# Mutational analysis of a minibinder against a DUF2281 protein

The target was a DUF2281 domain-containing protein from Chloroflexota, possibly represented here by a single domain. Its binding site comprised strands bearing hydrophobic and acidic side chains, neighbouring loops and part of a helix.

Target sequence: MNNYRYQLFDSVKLREVITLADGQDVAVGTSGVVVELFADGEAYLVELFGDWVKVDRDGELIPASADDPEAFTETIGLATLSEQQLELLKPAQKTVDARTQLLTVVDDLPESLLTEVVDFAEFLRQKQRRQELV

Starting binder, 90 residues: SERVVVAARMLAGGEAAARVAAKRLGVSEDDLEVFLDALREAAEELEDSDDESEYVSVEAGDFRFRALVFRDDDDRLRVKMSLRLLRARQ

Modelled complex:
Amino acid sequence: MNNYRYQLFDSVKLREVITLADGQDVAVGTSGVVVELFADGEAYLVELFGDWVKVDRDGELIPASADDPEAFTETIGLATLSEQQLELLKPAQKTVDARTQLLTVVDDLPESLLTEVVDFAEFLRQKQRRQELV
Amino acid sequence: SERVVVAARMLAGGEAAARVAAKRLGVSEDDLEVFLDALREAAEELEDSDDESEYVSVEAGDFRFRALVFRDDDDRLRVKMSLRLLRARQ
């Protein structure tokens, strides 16, 4: 069981105006996607989206329909947001698996703690092998 | 610690978006192709299975790529993705 209200790749929207690091204000209701989870759900990294666009033959971004197979959303920016600043629009199509969550956690660990994670994983692997031989 | 995250509705749009993001961040063509190959493999696996989504997590060069390839309500493949610059080697 985890303490996260939102999961990796959930679609969310803003409950309030936020100001990005470059000073840009982003409106209430702007949609985004959760791309990282922090500190037992105290914070979430969210990518905020603008308009649908596509690349034309000259390499320039032009407006596009969301139904166009070549379309994607422009990125407004990244923000670190609290649970209360967000509203769930759509859960990820399935729960982010434990492997992906593990990779997210270990990315920021110092080498000494990463070694401890590896040691614990090996312990679990050996425990599993003993139980299978019984 | 700079990041660019891209979302796309379709797999083809996801590849285009990844190329735009890669260009903005200076990701090499070779490193980008590692990610695009992983994305295509996930899409193929999803097409051949009962699963509703597949996850991608790969590192290439100084960057990490994450994606969710999933079926929408119309049974079309869509992509949500994140391209993140890892810590500088300093």

All structures and binding outcomes below came from computation, not experiment. Each variant was made from, and compared with, the best design so far, called the parent. Mutated residues always belong to the binder.

## 1. Ala8 to Pro

Ala8, in the first strand, rested against target Phe72. The predicted effect of proline was neutral, and the parent was kept. Pro8 only grazed target Phe49, but binder Leu68 and Ser82 gained packing on target Ala92 and Phe9, respectively, perhaps in compensation.

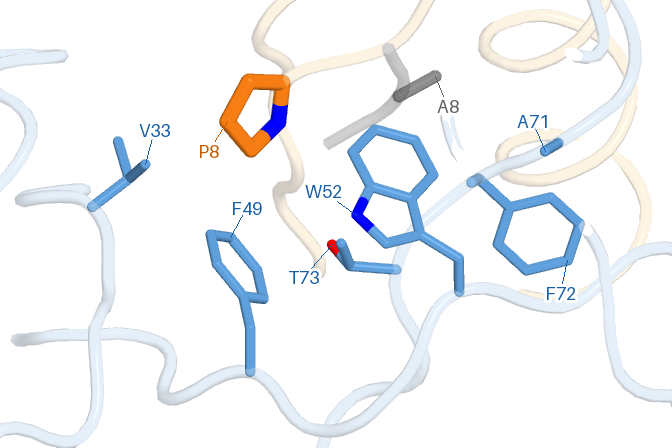
Ala8 to Pro near target Phe49 and Phe72, with the old side chain gray, the new one orange and target residues blue. In every panel, a dashed line is a polar contact in that particular model; the text goes by what most predictions agree on, which may be fewer bonds.

## 2. Ala16 to Leu, Tyr55 to Trp, Phe70 to Tyr

Ala16, in the first helix, touched target Phe72, and Tyr55, in the second strand, touched target Phe9; Phe70 had no stable partner. The predicted effect was strongly negative, with no reliable binding mode. Each side chain grew, so crowding was plausible, though no single mutation could be blamed.

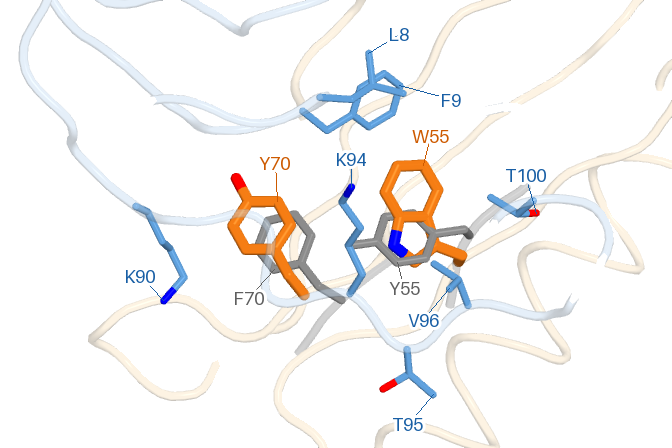
Tyr55 to Trp and Phe70 to Tyr, with target Leu8, Phe9 and Lys90.

## 3. Leu68 to Ile

Leu68, in the third strand, lay against target Phe9. This modest substitution had a negative predicted effect. Ile68 reached target Phe9, Val96 and Thr100, but the binder shifted, and its Tyr55 and Lys80 lost their packing on Phe9. Branching nearer the backbone may have disturbed the fit around that ring.

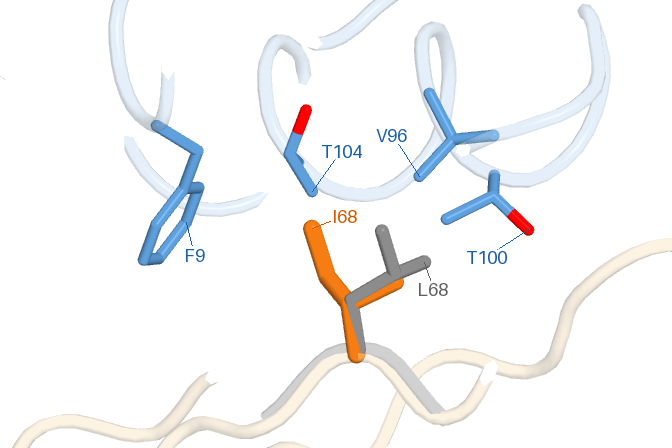
Leu68 to Ile beside target Phe9, Val96 and Thr100, with the old binder superimposed on the new pose.

## 4. Ala7 to Gly, Ala17 to Ser, Ser53 to Pro

Ala7 packed on target Phe49 and hydrogen-bonded through its backbone to target Thr73. Helical Ala17 touched target Phe72, while Ser53 lacked a regular contact. Together the mutations were sharply negative in predicted effect, leaving no credible complex. Glycine and proline both suit strands poorly, and serine would have added polarity beside an aromatic ring; any could have contributed.

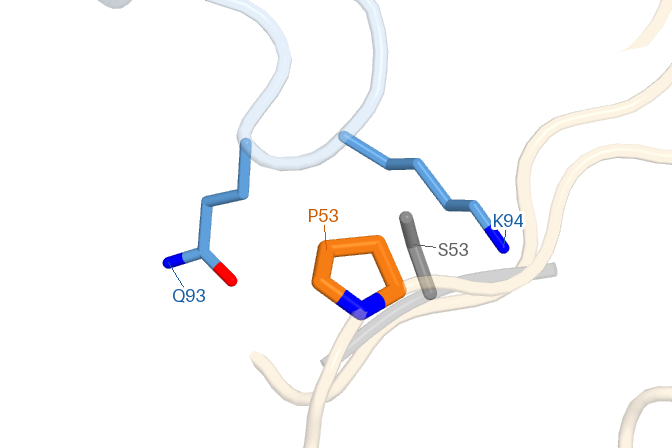
Ser53 to Pro near target Gln93 and Lys94.

## 5. Ala7 to Glu, Gly13 to Ile, Arg64 to Glu

Ala7 bonded to target Thr73, Gly13 shared a backbone hydrogen bond with target Pro69, and Arg64 formed a salt bridge with target Asp107. The predicted effect was negative. In a shifted pose, those bonds disappeared, although Ile13 packed on target Glu70 and Phe72. Glu64 sat near target Glu36, suggesting that charge repulsion added to the cost.

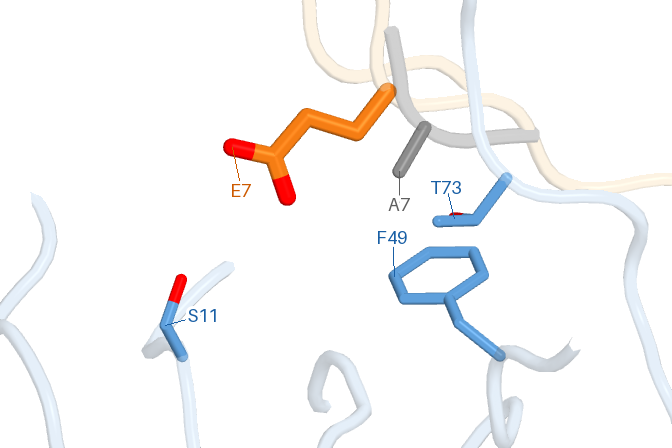
Ala7 to Glu, with target Ser11, Phe49 and Thr73.

## 6. Ala17 to Val

The methyl group of Ala17 faced target Phe72. Valine alone produced a large negative predicted effect, and the binder could not be placed with confidence. The position probably had little spare room, and valine also favors helices less than alanine does.

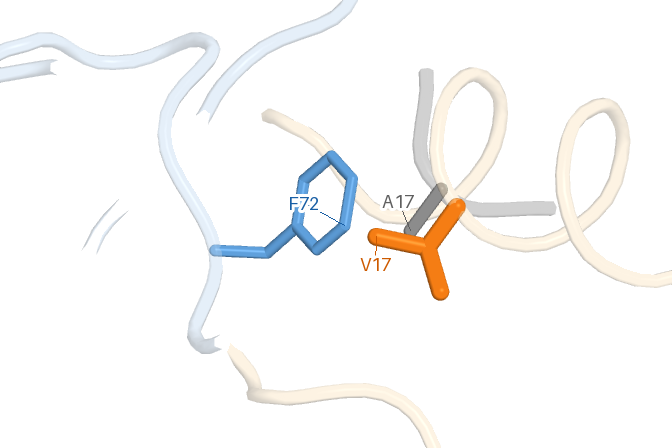
Ala17 to Val beside target Phe72.

## 7. Val5 to Tyr, Val6 to Thr, Tyr55 to Lys

Val5 packed on target Val35 and Glu47, Val6 skimmed target Phe49, Thr73 and Thr75, and Tyr55 met target Phe9. The combination had a negative predicted effect. Tyr5 extended to target Leu78 and Thr6 hydrogen-bonded to target Glu47 and Thr73, but Lys55 merely brushed target Gln93. Lost aromatic packing, along with binder Arg66's broken salt bridge to target Asp107, may have outweighed the gains.

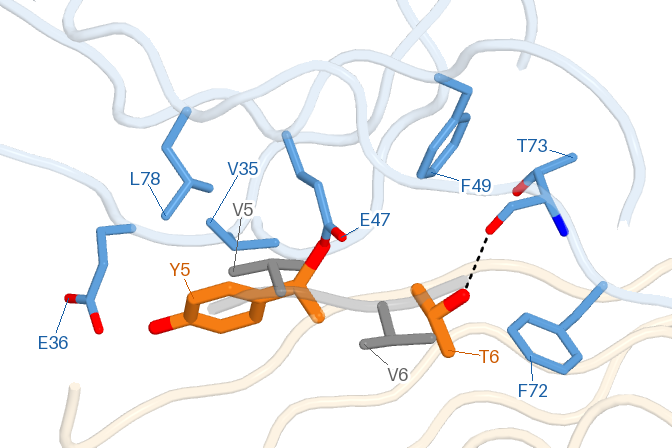
Val5 to Tyr and Val6 to Thr, with target Val35, Glu47, Thr73 and Leu78.

## 8. Arg9 to Lys, Gly13 to Met, Arg84 to Tyr

Arg9, in a loop, lay on target Trp52, and Gly13 bonded to target Pro69. Arg84, in the fourth strand, paired with target Glu36 and Asp108. The predicted effect was heavily negative, and no dependable pose emerged. Removing a positive charge from the acidic patch was one possible cause; added bulk at position 13 was another.

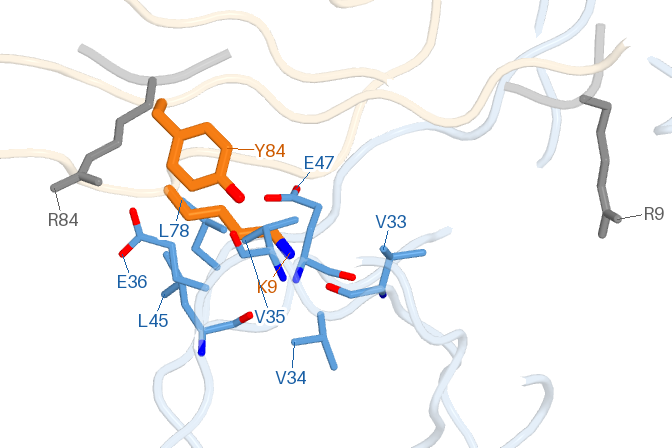
Arg9 to Lys and Arg84 to Tyr, overlaid on the parent's pose, with target Val35, Glu36 and Glu47.

## 9. Ala8 to Leu, Met10 to Ser, Ser82 to Pro

Ala8, Met10 and Ser82 contacted target Phe72, Pro69 and Val35, respectively. A strongly negative predicted effect followed, without a trustworthy complex. Proline may have disrupted backbone hydrogen bonding in the fourth strand, although its role was not isolated. The starting design remained the parent.

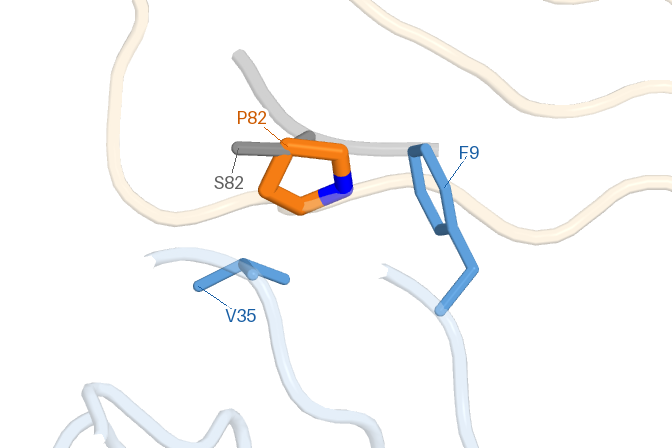
Ser82 to Pro, overlaid on the parent's pose, near target Phe9 and Val35.

## 10. Val5 to Thr, Val6 to Phe, Ser57 to Phe

Val5 sat against target Val35 and Glu47, Val6 made only glancing contacts, and Ser57 had no steady partner. The predicted effect was positive, and all three mutations were carried forward. Thr5 retained valine's packing, added target Phe49 and hydrogen-bonded to Glu47, while Phe6 packed on target Phe72. Phe57 made no consistent contact. The hydroxyl beside an acid and the meeting of aromatic rings were both plausible contributors.

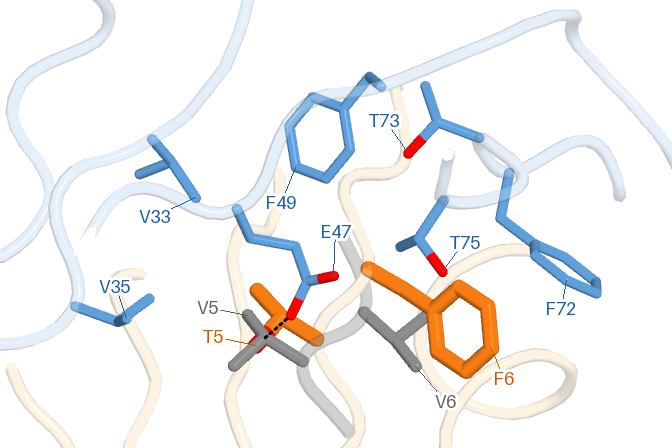
Val5 to Thr and Val6 to Phe, with target Val35, Glu47, Phe49 and Phe72.

## 11. Thr5 to Val, Met10 to Gln, Phe57 to Ser

Thr5 hydrogen-bonded to target Glu47, Met10 touched target Pro69, and Phe57 lacked a steady contact. This partial reversion proved negative in predicted effect. Gln10 still touched Pro69 and Ser57 bonded to target Asp107, but Val5 lacked the hydroxyl for Glu47, and binder Phe6 left target Phe72. The phenylalanine's packing apparently depended on its surroundings.

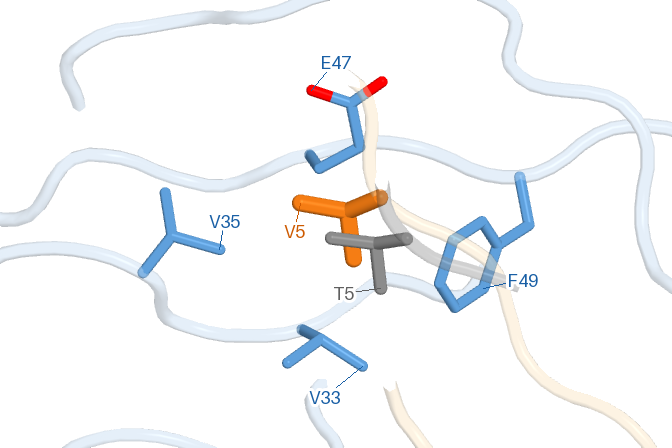
Thr5 to Val among target Val35, Glu47 and Phe49.

## 12. Phe6 to Ile, Arg9 to Ala, Glu54 to Leu

Phe6 packed on target Phe72, while Arg9 touched target Trp52 and Ala66 and paired with Asp67. Glu54 had no lasting contact. The predicted effect was severely negative, and the binding mode was unresolved. Losing both an aromatic ring and a long polar side chain probably weakened the hold on this region.

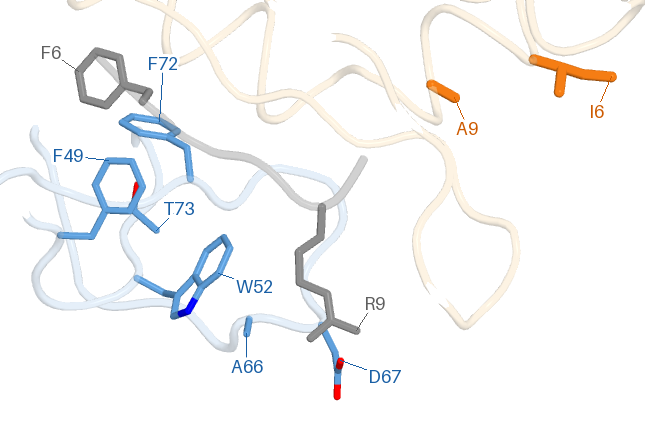
Phe6 to Ile and Arg9 to Ala, overlaid on the parent's pose, with target Trp52, Asp67 and Phe72.

## 13. Ala8 to Val, Phe57 to Leu, Arg66 to Phe

Ala8 touched target Phe72, and Phe57 had no firm partner. Arg66 packed on target Leu8 and Phe9 and formed a salt bridge with Glu36. The net predicted effect was negative. Val8 kept its contact, Leu57 grazed target Leu103, and Phe66 packed on target Phe9 and Thr100. The ring could not reproduce arginine's charge pairing, which, with binder Thr5's lost bond to target Glu47, may explain the decline.

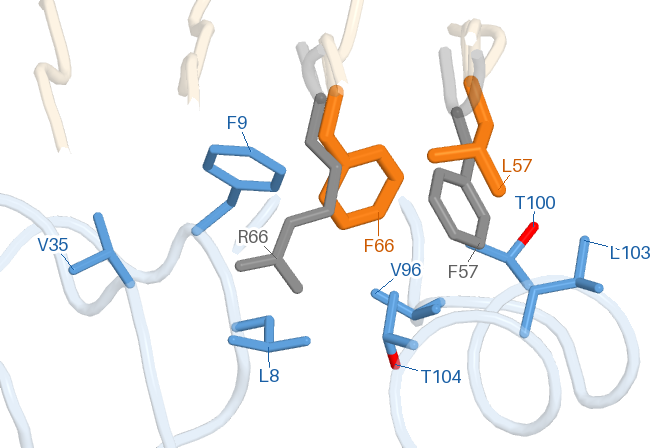
Arg66 to Phe and Phe57 to Leu, with target Leu8, Phe9, Thr100 and Leu103.

## 14. Met10 to Asn

Met10 rested on target Pro69. Asparagine left predicted binding essentially unchanged and was not adopted at this step. Asn10 kept the packing and hydrogen-bonded to the Pro69 backbone. Binder Arg9 gained bonds to the backbone of target Ala66 and Ala71 but lost its salt bridge with Asp67, so the changes may have cancelled.

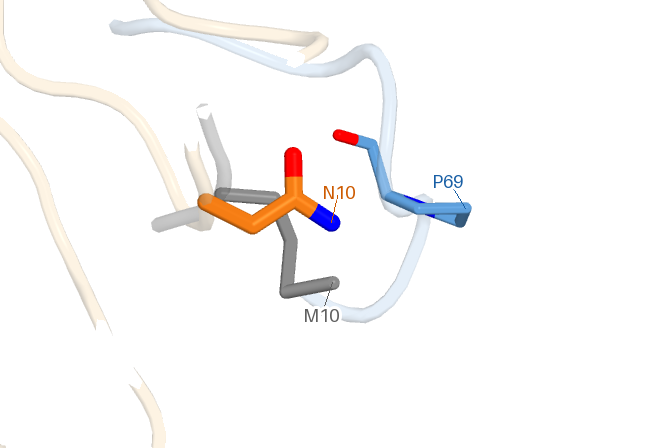
Met10 to Asn beside target Pro69.

## 15. Phe6 to Met, Arg84 to Phe, Leu86 to Ile

Phe6 met target Phe72, Arg84 paired with target Glu36, and Leu86 had no regular contact. The predicted effect was strongly negative, with no convincing placement of the binder. This echoed the earlier variants that replaced Phe6 or Arg84, although neither position was ever changed alone.

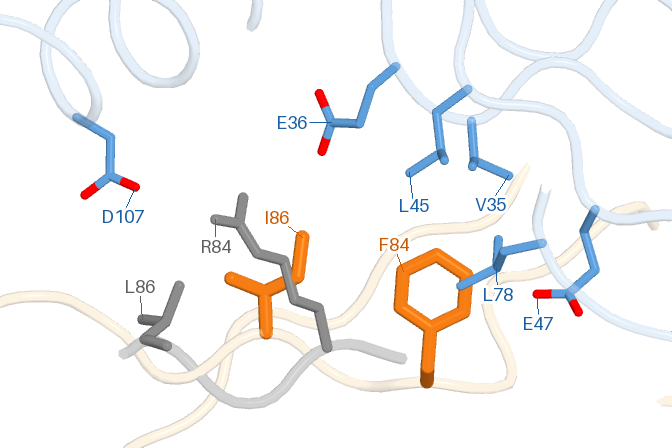
Arg84 to Phe and Leu86 to Ile, overlaid on the parent's pose, with target Glu36, Leu78 and Asp107.

## 16. Glu59 to Arg

Glu59, in the second strand, had no steady contact with the target. Reversing its charge had a positive predicted effect, and this variant became the parent. Arg59 formed a salt bridge with target Asp107 and hydrogen-bonded to its backbone. Binder Phe57 also settled on target Leu8, and binder Arg64 paired with target Glu36. Exchanging an acid for a base probably suited the negatively charged surface.

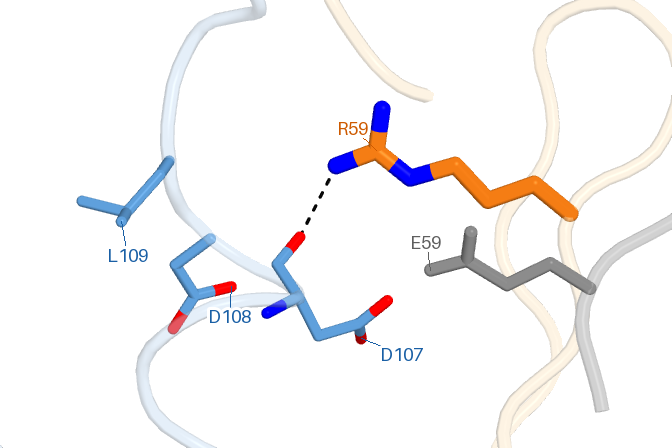
Glu59 to Arg near target Asp107 and Asp108.

## 17. Phe6 to Asn, Ala7 to Leu, Arg64 to Lys

Phe6 packed on target Phe72, Ala7 touched target Phe49 and bonded to Thr73, and Arg64 paired with target Glu36, Asp107 and Asp108. The result was a large negative predicted effect. The binder adopted a different pose, in which none of the new residues held a stable contact. Since lysine preserved the charge, the first-strand mutations were plausible causes, though it might also have bridged the acids less well than arginine.

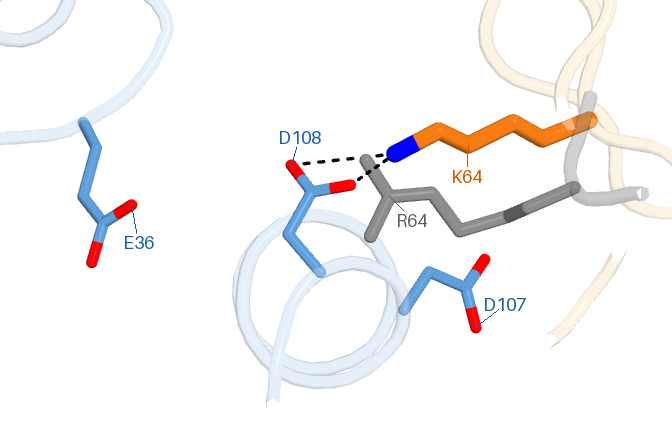
Arg64 to Lys, with target Glu36, Asp107 and Asp108.

## 18. Arg9 to Asn, Met10 to Asn, Met81 to Ile

Arg9 packed on target Trp52 and Ala66, Met10 lay on target Pro69, and Met81 skimmed target Phe9. The predicted effect was positive, and the mutations were retained. Asn9 packed on Trp52 and Pro69 and hydrogen-bonded to the backbone of target Ala66, Asp68 and Ala71. Asn10 bonded to the Pro69 backbone, while Ile81 remained peripheral. Short amides seemingly suited this target loop, but Asn10 alone had been neutral, so the gain probably required Asn9, Ile81 or the combination.

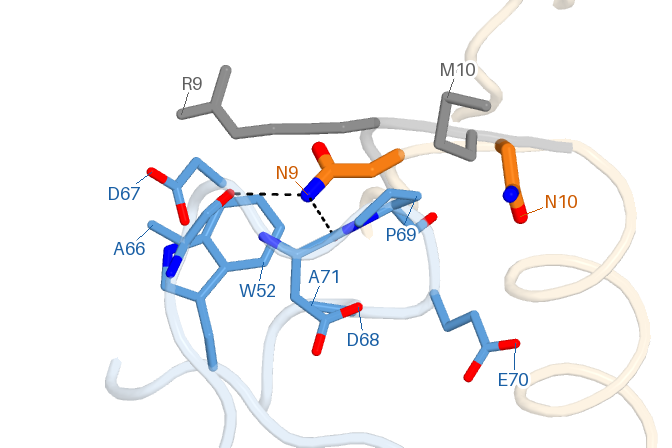
Arg9 to Asn and Met10 to Asn, with target Trp52, Ala66, Asp68, Pro69 and Ala71.

## The best design and what the target favors

Variant 18 was the best overall, with a confidently modelled interface and far better predicted binding than the start. It carried Thr5, Phe6, Asn9, Asn10, Phe57, Arg59 and Ile81.

Final sequence: SERVTFAANNLAGGEAAARVAAKRLGVSEDDLEVFLDALREAAEELEDSDDESEYVFVRAGDFRFRALVFRDDDDRLRVKISLRLLRARQ

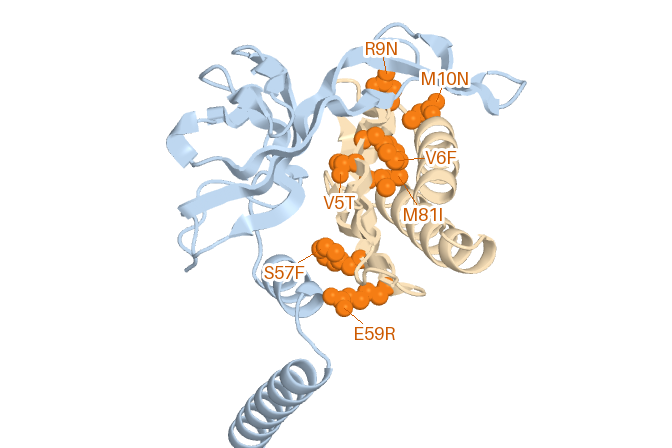
The final complex, with the target pale blue, the binder pale orange and side chains that differ from the start as orange spheres.

The predictions favored a first strand held against target Thr73 by the backbone of binder Ala7, with threonine at position 5 for target Glu47. Around target Phe72, they favored phenylalanine at binder position 6 and a small residue at 17. Asparagines at 9 and 10 matched the target loop from Ala66 to Ala71. Binder Tyr55, Phe57, Leu68 and Lys80 supplied packing around target Leu8 and Phe9.

The acidic patch of target Glu36, Asp107 and Asp108 favored arginines, at binder positions 3, 59, 64, 66 and 84. Among these, only Arg59 was tested alone, and in the final model it kept its backbone hydrogen bond to Asp107 but not its salt bridge.

The clearest changes to avoid were valine at binder position 17 and isoleucine at 68. Less directly, because they came with other mutations, the predictions also disfavored replacing Phe6, Ala7 or Tyr55, and putting acidic or aromatic side chains in place of the arginines facing the acidic patch.